# Antibody Fv mutations at the loops of a bacterial YjdM C-terminal domain protein

Target, a bacterial YjdM C-terminal domain-containing protein: MAVVDVNGVELQSGDNIVVIKDLKLKGSKNSVKQGTKAKIRLTKNENEVECKLDKLGTVVLKTEFIRKA

Starting Fv: VH: EVQLLESGGGLVQPGGSLRLSCAASGFTFSSYDMSWVRQAPGKGLEWVSSISDGGGTTYYADSVKGRFTISRDNSKNTLYLQMNSLRAEDTAVYYCARASGTSPLDQFAMGVWGQGTTVTVSS VL: QAVLTQPASLSASPGASASLTCTLRSGFNVGDYPIYWYQQKPGSPPQYLLRYGSDSNKQQGSGVPSRFSGSKDASANAGILLISGLQSEDEADYYCMIVHDRLQVFGGGTKLTVL

Structure prediction before any mutation:
């Protein structure tokens, strides 16, 4: 199963990404700011990646909002 | 046989509206991202708009944003482009295109094209 | 300034090779973008040829002969379409494309003449 970033670049687990706009986390008042960098892990969903962010724990990001760094 | 057939082109005055249709057959329409690409007479290709397989996500070139609306009816296997506030620079052949496959790696490659429908915007 | 620049025309002999370039504007790094290539013959719609991101991330379009291949020249900041064993039927316009922020951007096209 392939996963791509906002520019069509293939993503793999262990890749670093940059969040390209402010994102509100589902079920939370917290947000992820544009420019946040993270290392990702692929999931079974081709439209999402997981990453661990300080003080937010494991979050799921839609691939349309990330760019491979 | 995979086929895309555009219709709805014609002559229209500046400021007018047209709705283009693209009838799809020979494949599971609801599984593929779809796009519109245009080509002005004697010019190169210009991407206009794309829509996800379920219709939930749409993208537009800056040149048409706010004036054009892409949509799809998966029960009728039809892609649409509503074009409002038309300008002379919108004169072109408009192609309907299907993604080359259903994988995210394939979604931006336009693998199947229709023959196009001509839109002429002139006084 | 255009995001993608292609030479307007290129000529090559039957049986030779043609190297078609697609140069990204300053501020875009070719290593960061898959390059998509399309062929268009007069009076016909375009046809998808291939995508080249890297040797491990590429795709040949359906029915496209293996004599069409993609590469990148990092020093020139360019994608390259190589057509080997040129045939008269390869005479066409060739367009490159990238995806940036989900927007698709075409180059201006190169007319290839096979003499």
């Amino acid at each position: 199963m392939a996963v791509v970033d906002v520019n069509g670049v293939e993503l793999q687990s262990g890749d670093n990404i940059v969040v390209i706009k402010d994102l509100k986390l589902k079920g939370s008042k917290n947000s992820v700011k544009q420019g946040t960098k993270a290392k990702i892990r692929l999931t079974k969903n081709e439209n999402e990646v997981e990453c661990k962010l300080d003080k937010l724990g494991t979050v799921v990001l839609k691939t349309e909002f990330i760019r491979k760094a | 046989e995979v086929q895309l057939l555009e219709s709805g082109g014609g002559l229209v005055q500046p400021g007018g509206s047209l709705r283009l249709s693209c009838a799809a057959s020979g494949f599971t329409f609801s599984s593929y991202d779809m796009s519109w690409v245009r080509q002005a007479p004697g010019k190169g290709l210009e991407w206009v708009s794309s829509i996800s397989d379920g219709g939930g996500t749409t993208y537009y070139a800056d040149s048409v944003k706010g004036r054009f609306t892409i949509s799809r009816d998966n029960s009728k296997n039809t892609l649409y482009l509503q074009m409002n506030s038309l300008r002379a620079e919108d004169t072109a052949v408009y192609y309907c295109a299907r993604a080359s496959g259903t994988s995210p790696l394939d979604q931006f490659a336009m693998g199947v094209w229709g023959q196009g429908t001509t839109v002429t915007v002139s006084s | 300034q255009a995001v993608l620049t292609q030479p307007a025309s290129l000529s090559a002999s039957p049986g030779a090779s043609a190297s078609l370039t697609c140069t990204l504007r300053s501020g875009f790094n070719v290593g960061d973008y898959p390059i998509y290539w399309y062929q268009q013959k007069p009076g016909s719609p375009p046809q998808y040829l291939l995508r080249y991101g890297s040797d491990s991330n590429k795709q040949q379009g359906s029915g496209v002969p293996s004599r069409f291949s993609g590469s990148k020249d990092a020093s020139a900041n360019a994608g390259i379409l190589l057509i080997s064993g040129l045939q008269s039927e390869d005479e066409a316009d060739y367009y490159c494309m990238i995806v940036h922020d989900r927007l698709q951007v075409f180059g201006g096209g190169t007319k290839l003449t096979v003499l």

The site centred on the target loop from A2 to E10, with E46 and E64 contributed by other loops. Heavy-chain CDR-H3 lay against target A2, V4, G8, E10 and E46, while light-chain CDR-L1 and CDR-L3 covered V6 through V9 and reached E64.

All structures and binding effects here were computed rather than measured, so treat them as informed guesses. Numbering is sequential along each chain and follows no antibody scheme. Each mutant was made from, and compared with, the best design up to that point, called the reference.

## CDR-L3 and the heavy-chain loops

The first mutant was heavy-chain L105H + light-chain R102F. The leucine had rested on target A2, V4 and E10, while the arginine lay against V6 and E64 and shared a backbone hydrogen bond with V6. For this variant, predicted binding deteriorated sharply. No reliable binding geometry emerged, and either mutation could have been responsible.

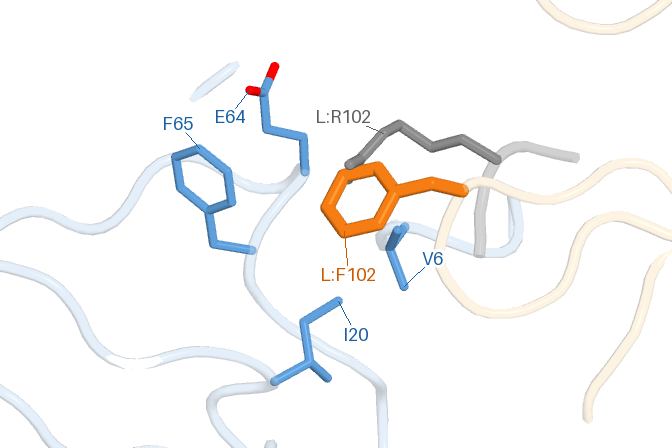
Light-chain R102F, with the old side chain in gray, the new one in orange, and target V6, I20, E64 and F65 in blue. These views use one predicted model apiece and draw its polar contacts as dashes; the description keeps to bonds found in a majority of the models.

Light-chain R102L changed only the arginine beside target V6 and E64. It was predicted to render the Fv a far less potent binder than the reference, with no trustworthy placement on the target. Leucine can still make backbone hydrogen bonds, so the loss probably came from the side chain, perhaps its reach or its positive charge near E64.

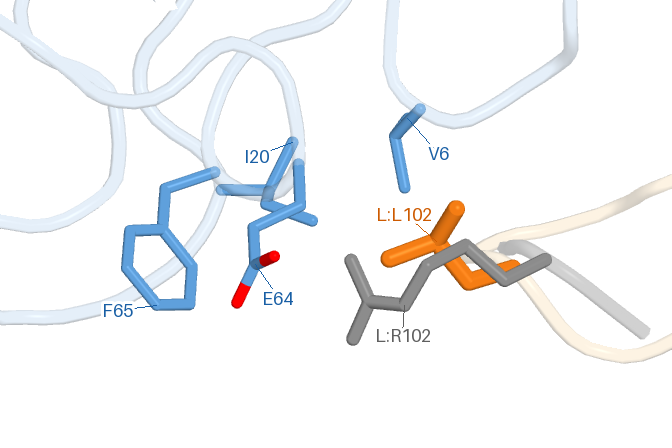
Light-chain R102L beside target V6, I20, E64 and F65.

Heavy-chain Y59W + L105Y enlarged a CDR-H2 tyrosine that grazed target E64 and the leucine lying over A2, V4 and E10. With this pair, the Fv was expected to bind much less avidly. Its contacts were uncertain. Extra aromatic bulk may have fitted poorly, though neither mutation was tested alone.

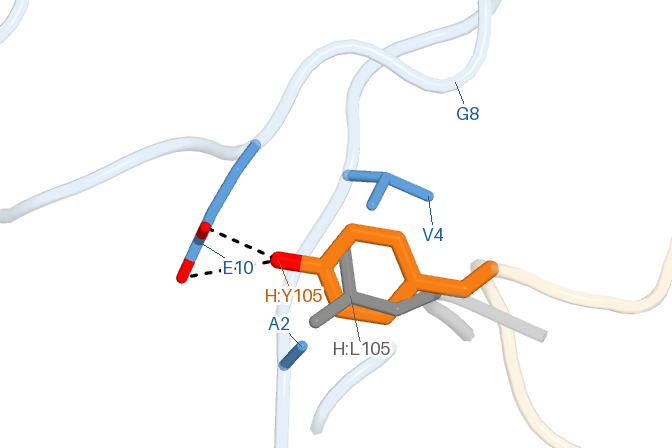
Heavy-chain L105Y with target A2, V4, G8 and E10.

Light-chain H100D + R102L replaced a histidine that brushed target N7 along with the arginine at V6 and E64. Modelled binding fell steeply, and the complex could not be placed with confidence. R102L had done similar damage alone, so this said little about H100D beyond its failure to compensate.

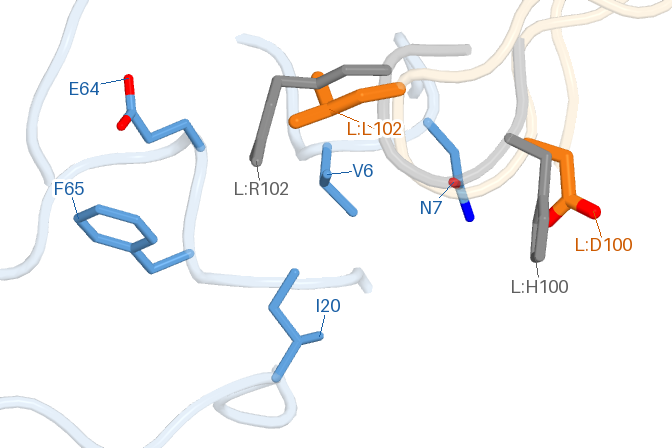
Light-chain H100D + R102L near target V6, N7, I20 and E64.

## CDR-L1 over target G8 and V9

Light-chain P34L replaced the proline seated against target G8 and V9. The prediction was a less potent binder than the reference, without a well-defined orientation. Because glycine leaves the target backbone exposed, a larger hydrocarbon side chain may have been a poor partner for this spot.

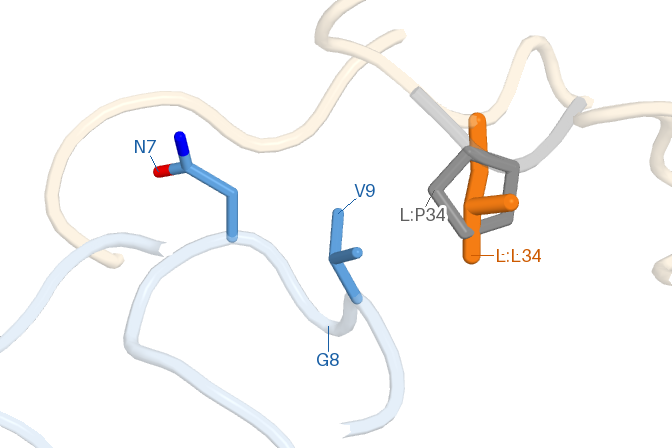
Light-chain P34L next to target N7, G8 and V9.

Heavy-chain G55S + light-chain P34T changed a CDR-H2 glycine with no consistent target contact and the same proline over G8 and V9. With these mutations, the Fv was expected to bind less avidly. No dependable contacts could be assigned. Threonine's branch close to the backbone may have fitted badly, but an indirect effect of G55S remained possible.

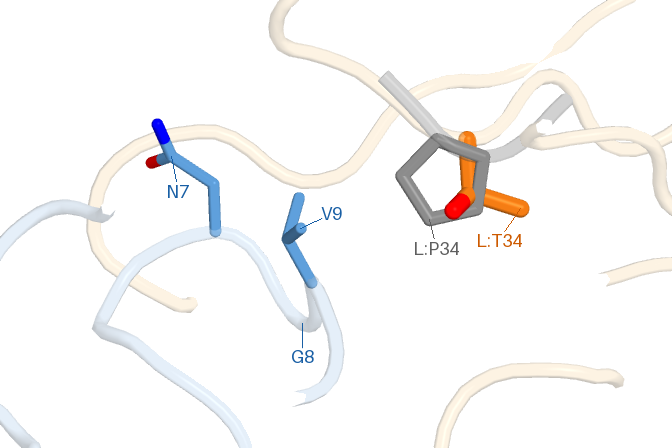
Light-chain P34T with target N7, G8 and V9.

Light-chain P34V + R102E altered both the proline at target G8 and V9 and the arginine at V6 and E64. For this mutant, computed binding deteriorated greatly, and its position on the target was unresolved. A glutamate near target E64 could have caused repulsion, although the valine's share could not be separated out.

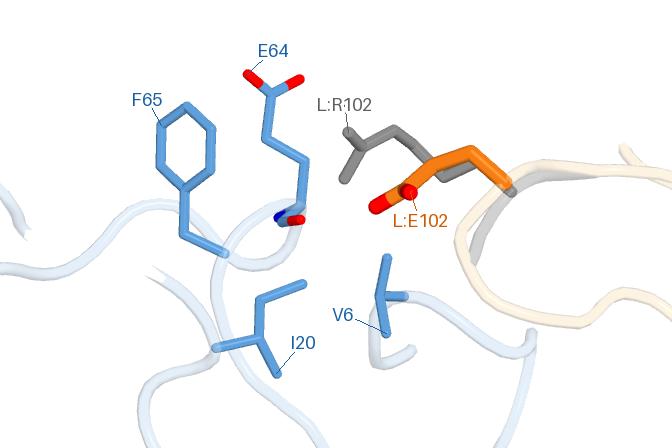
Light-chain R102E, overlaid on the reference pose, with target V6, I20, E64 and F65.

## CDR-H3 and the light-chain contacts around target N7 and G8

Heavy-chain P104W + light-chain V99T replaced a proline touching target A2, V4 and E46 and a valine touching N7. The pair was predicted to make the Fv far less potent at binding. No convincing complex was obtained. Tryptophan may have crowded the target loop, or threonine may have disturbed the packing at N7.

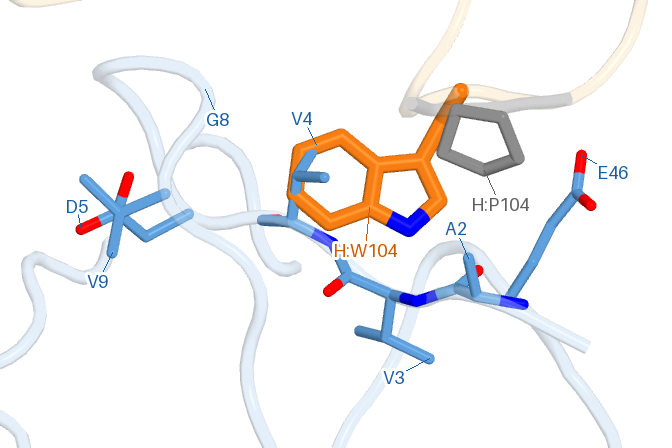
Heavy-chain P104W, superimposed on the reference pose, among target residues including A2, V4, G8 and E46.

Heavy-chain F108M removed the aromatic ring that covered target G8. With methionine there, the Fv was expected to bind less avidly, and the bound geometry became uncertain. A flat ring probably covered the glycine backbone better than a flexible chain could.

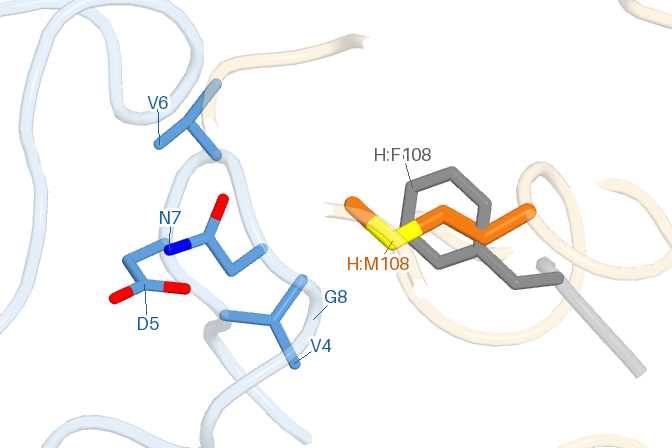
Heavy-chain F108M alongside target V4 through G8.

Light-chain P34N + D101E changed the proline over target G8 and V9 and an aspartate whose backbone hydrogen-bonded to N7. For this variant, predicted binding improved greatly, and it replaced the starting Fv as the reference. Light-chain N34 hydrogen-bonded to the backbone of target G8, while light-chain E101 kept the N7 bond and added packing against V6. The amide plausibly satisfied an exposed backbone group, and glutamate's extra methylene may have supplied the reach to V6. Both mutations were carried forward, and neither could be given sole credit.

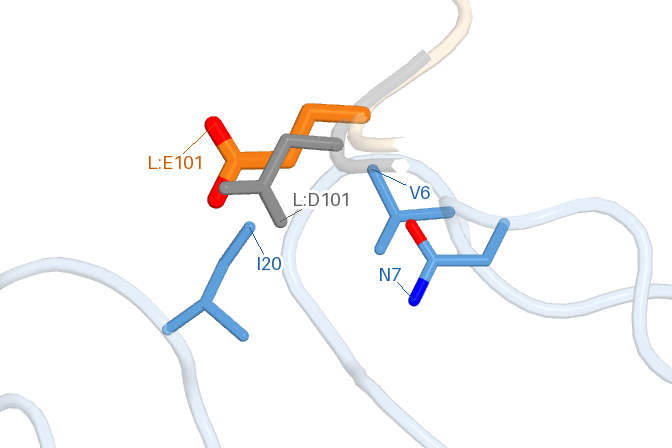
Light-chain D101E with target V6, N7 and I20.

## CDR-L2, CDR-L1 and CDR-H3 along target G8 to E10

Heavy-chain S103D + light-chain N57K replaced a serine that skimmed target A2 and an asparagine that, in the new reference, hydrogen-bonded to E10. The combination was predicted to leave a much less potent binder. The aspartate still only skimmed A2, while the lysine lost the E10 bond and sat near target K68. Trading a hydrogen bond for two neighbouring positive charges was the likeliest explanation, though S103D may have contributed.

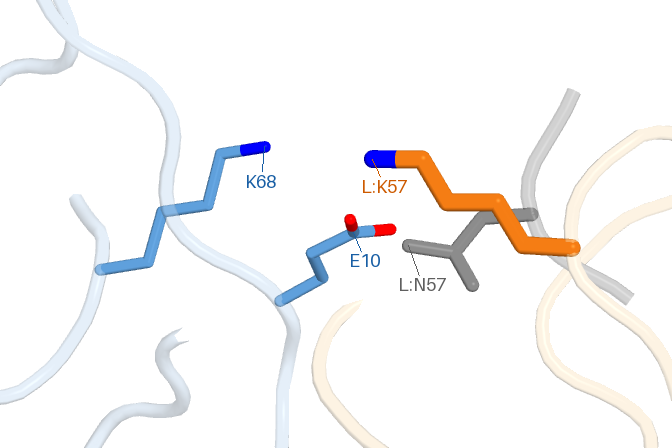
Light-chain N57K with target E10 and K68.

Heavy-chain L105Y + light-chain N34E changed the leucine on target A2, V4 and E10 and the asparagine bonded to G8. With both, the Fv was expected to bind far less avidly, and its contacts could not be read reliably. Tyrosine may have been too bulky, and a charged glutamate lacks asparagine's ability to donate a side-chain hydrogen bond.

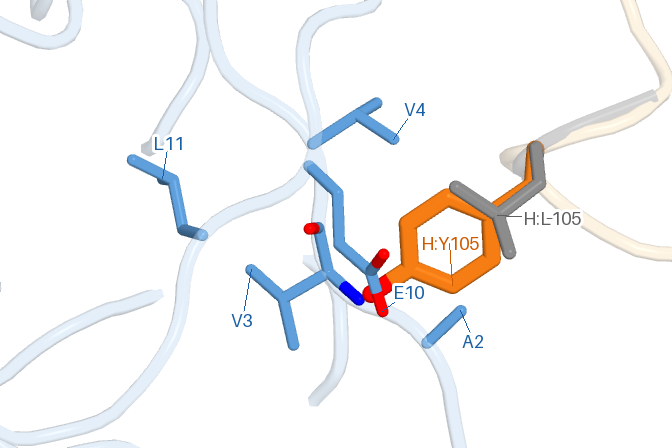
Heavy-chain L105Y, laid over the reference pose, with target A2, V3, V4, E10 and L11.

Heavy-chain L105P + light-chain D32S replaced that same leucine and an aspartate in slight contact with target N7 and V9. Modelled binding deteriorated severely. The proline merely grazed target V4 and G8, and the serine brushed V9 and K68. Loss of the leucine's packing was a plausible cause, although it was not isolated from D32S.

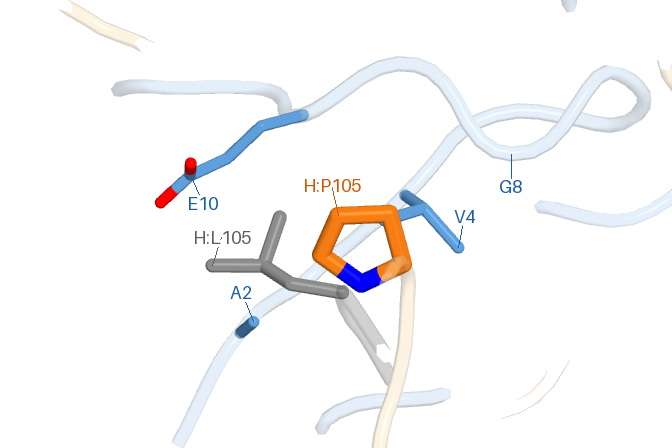
Heavy-chain L105P near target A2, V4, G8 and E10.

Heavy-chain F29V + light-chain N34I changed a CDR-H1 residue with no stable target contact and the asparagine bonded to the G8 backbone. They were predicted to render the Fv far less potent than the reference. The valine made no lasting contact either, and the isoleucine only lightly met G8 and V9. The Fv also shifted, and light-chain N57 lost its bond to target E10. This suggested that light-chain N34 helped hold the interface in register, though F29V might have acted through the heavy-chain fold.

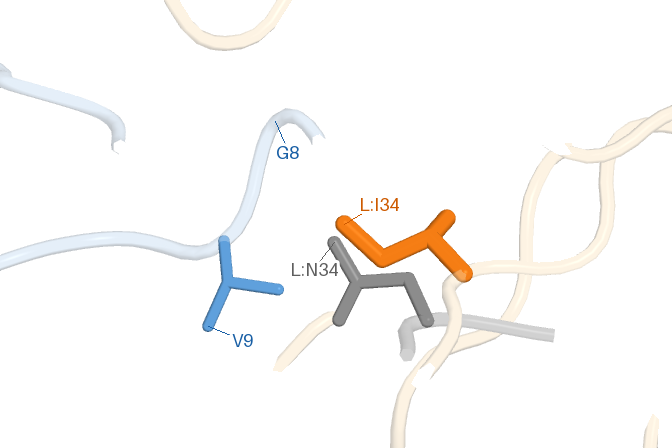
Light-chain N34I beside target G8 and V9.

Heavy-chain F108Y + light-chain N57H changed the ring over target G8 and the asparagine bonded to E10. With this pair, the Fv was expected to bind more avidly, and it became the reference. Tyrosine preserved the G8 contact, while histidine kept a hydrogen bond to E10 and also lay against that residue. The added packing may explain the gain, but the tyrosine could have helped too.

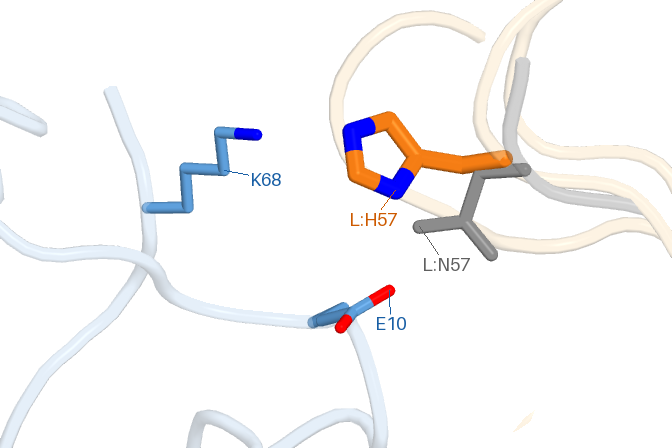
Light-chain N57H near target E10 and K68.

## The flanks of the site at target E46 and V9

Heavy-chain P104E replaced a proline that now rested on target A2 and V4. For this mutant, predicted binding dropped sharply. The glutamate contacted target V4 and E46, and the Fv moved on the target. Repulsion between the new carboxylate and E46 was the probable cause.

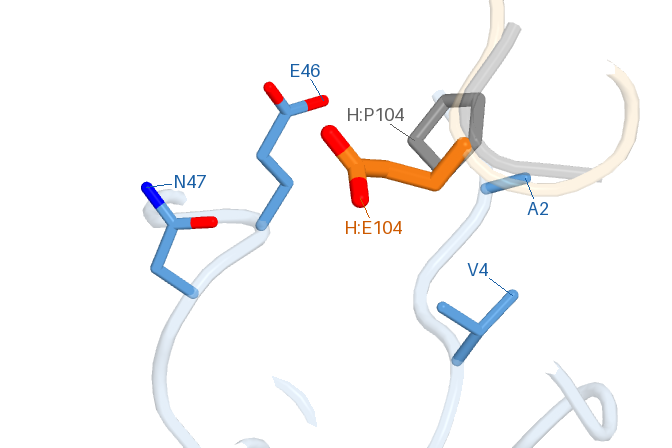
Heavy-chain P104E with target A2, V4, E46 and N47.

Light-chain G53Y put a large side chain at a CDR-L2 position that had no regular target contact. It was predicted to leave the Fv about equally potent, and it was not kept. The tyrosine settled against target V9, and heavy-chain P104 regained contact with E46. The contacts did not explain why this extra packing brought no benefit.

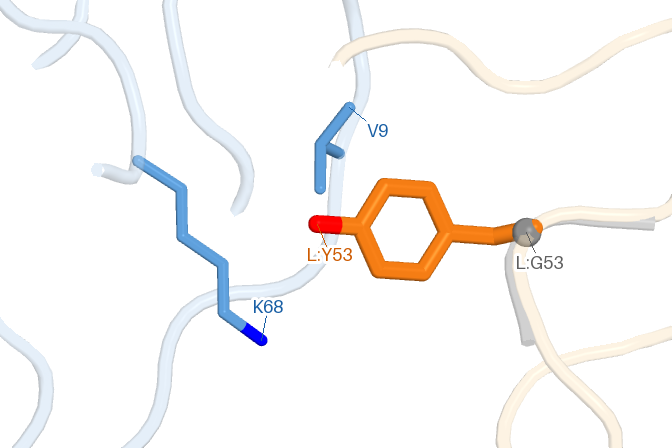
Light-chain G53Y with target V9 and K68.

Heavy-chain P104K again replaced the proline on target A2 and V4. With lysine, the Fv was expected to bind more avidly, and this mutant became the reference. The lysine retained both contacts, lay against target E46 and hydrogen-bonded to N47. Its methylene chain probably stood in for the proline's nonpolar surface while its amine reached a polar, acidic patch. The opposite result with P104E supported a role for charge, although no salt bridge to E46 was seen.

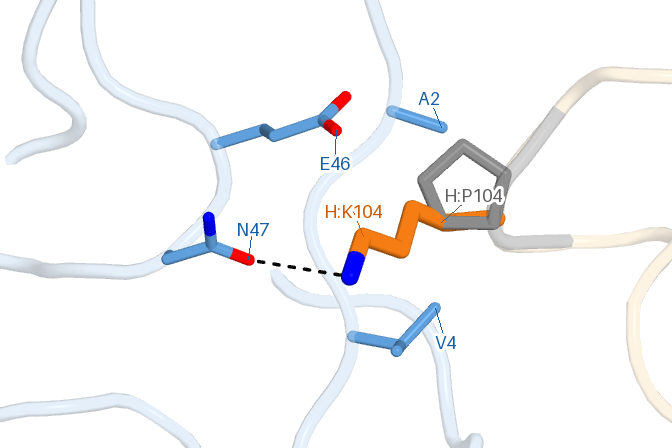
Heavy-chain P104K with target A2, V4, E46 and N47.

## The interface as a whole

The best design carried heavy-chain P104K + F108Y and light-chain P34N + N57H + D101E. It was predicted to bind far better than the starting Fv, with a confidently modelled interface.

Final Fv: VH: EVQLLESGGGLVQPGGSLRLSCAASGFTFSSYDMSWVRQAPGKGLEWVSSISDGGGTTYYADSVKGRFTISRDNSKNTLYLQMNSLRAEDTAVYYCARASGTSKLDQYAMGVWGQGTTVTVSS VL: QAVLTQPASLSASPGASASLTCTLRSGFNVGDYNIYWYQQKPGSPPQYLLRYGSDSHKQQGSGVPSRFSGSKDASANAGILLISGLQSEDEADYYCMIVHERLQVFGGGTKLTVL

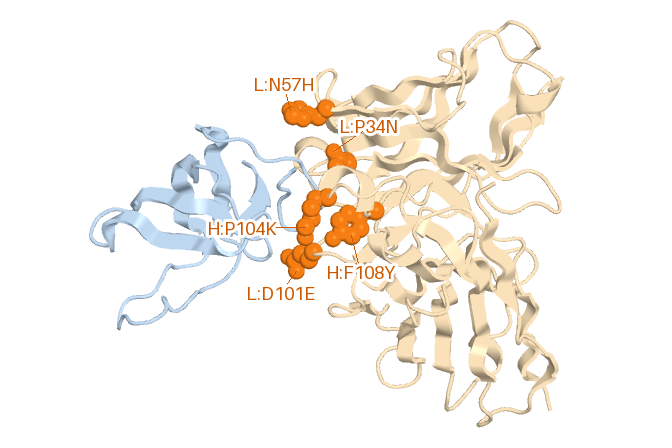
The whole final complex, with the target in pale blue, the Fv in pale orange and side chains that differ from the start as orange spheres.

On the heavy chain, the predictions favored a long, positive side chain at 104 facing target E46 and N47, leucine at 105 against A2 and E10, and an aromatic ring at 108 over G8. The case for leucine rested entirely on double mutants.

On the light chain, they favored a small amide at 34 for the target G8 backbone, histidine at 57 for E10, and glutamate at 101 against V6 and I20, with its backbone bonded to N7. Each of these arrived with a second mutation. Light-chain R102, backbone-bonded to target V6, was best left alone. Light-chain Y33 and V99 packed around target N7, and light-chain D32 formed a salt bridge with target R67 in the final model, though none of the three was tested singly.

The clearest things to avoid, judging by single mutants, were an acid at heavy-chain 104, loss of the ring at heavy-chain 108, and leucine at light-chain 34 or 102. Double mutants also argued against tryptophan at heavy-chain 104, lysine at light-chain 57, and branched or acidic residues at light-chain 34. Overall, the predictions favored hydrogen bonds to the target's exposed loop and charges suited to their neighbours over simply adding bulk.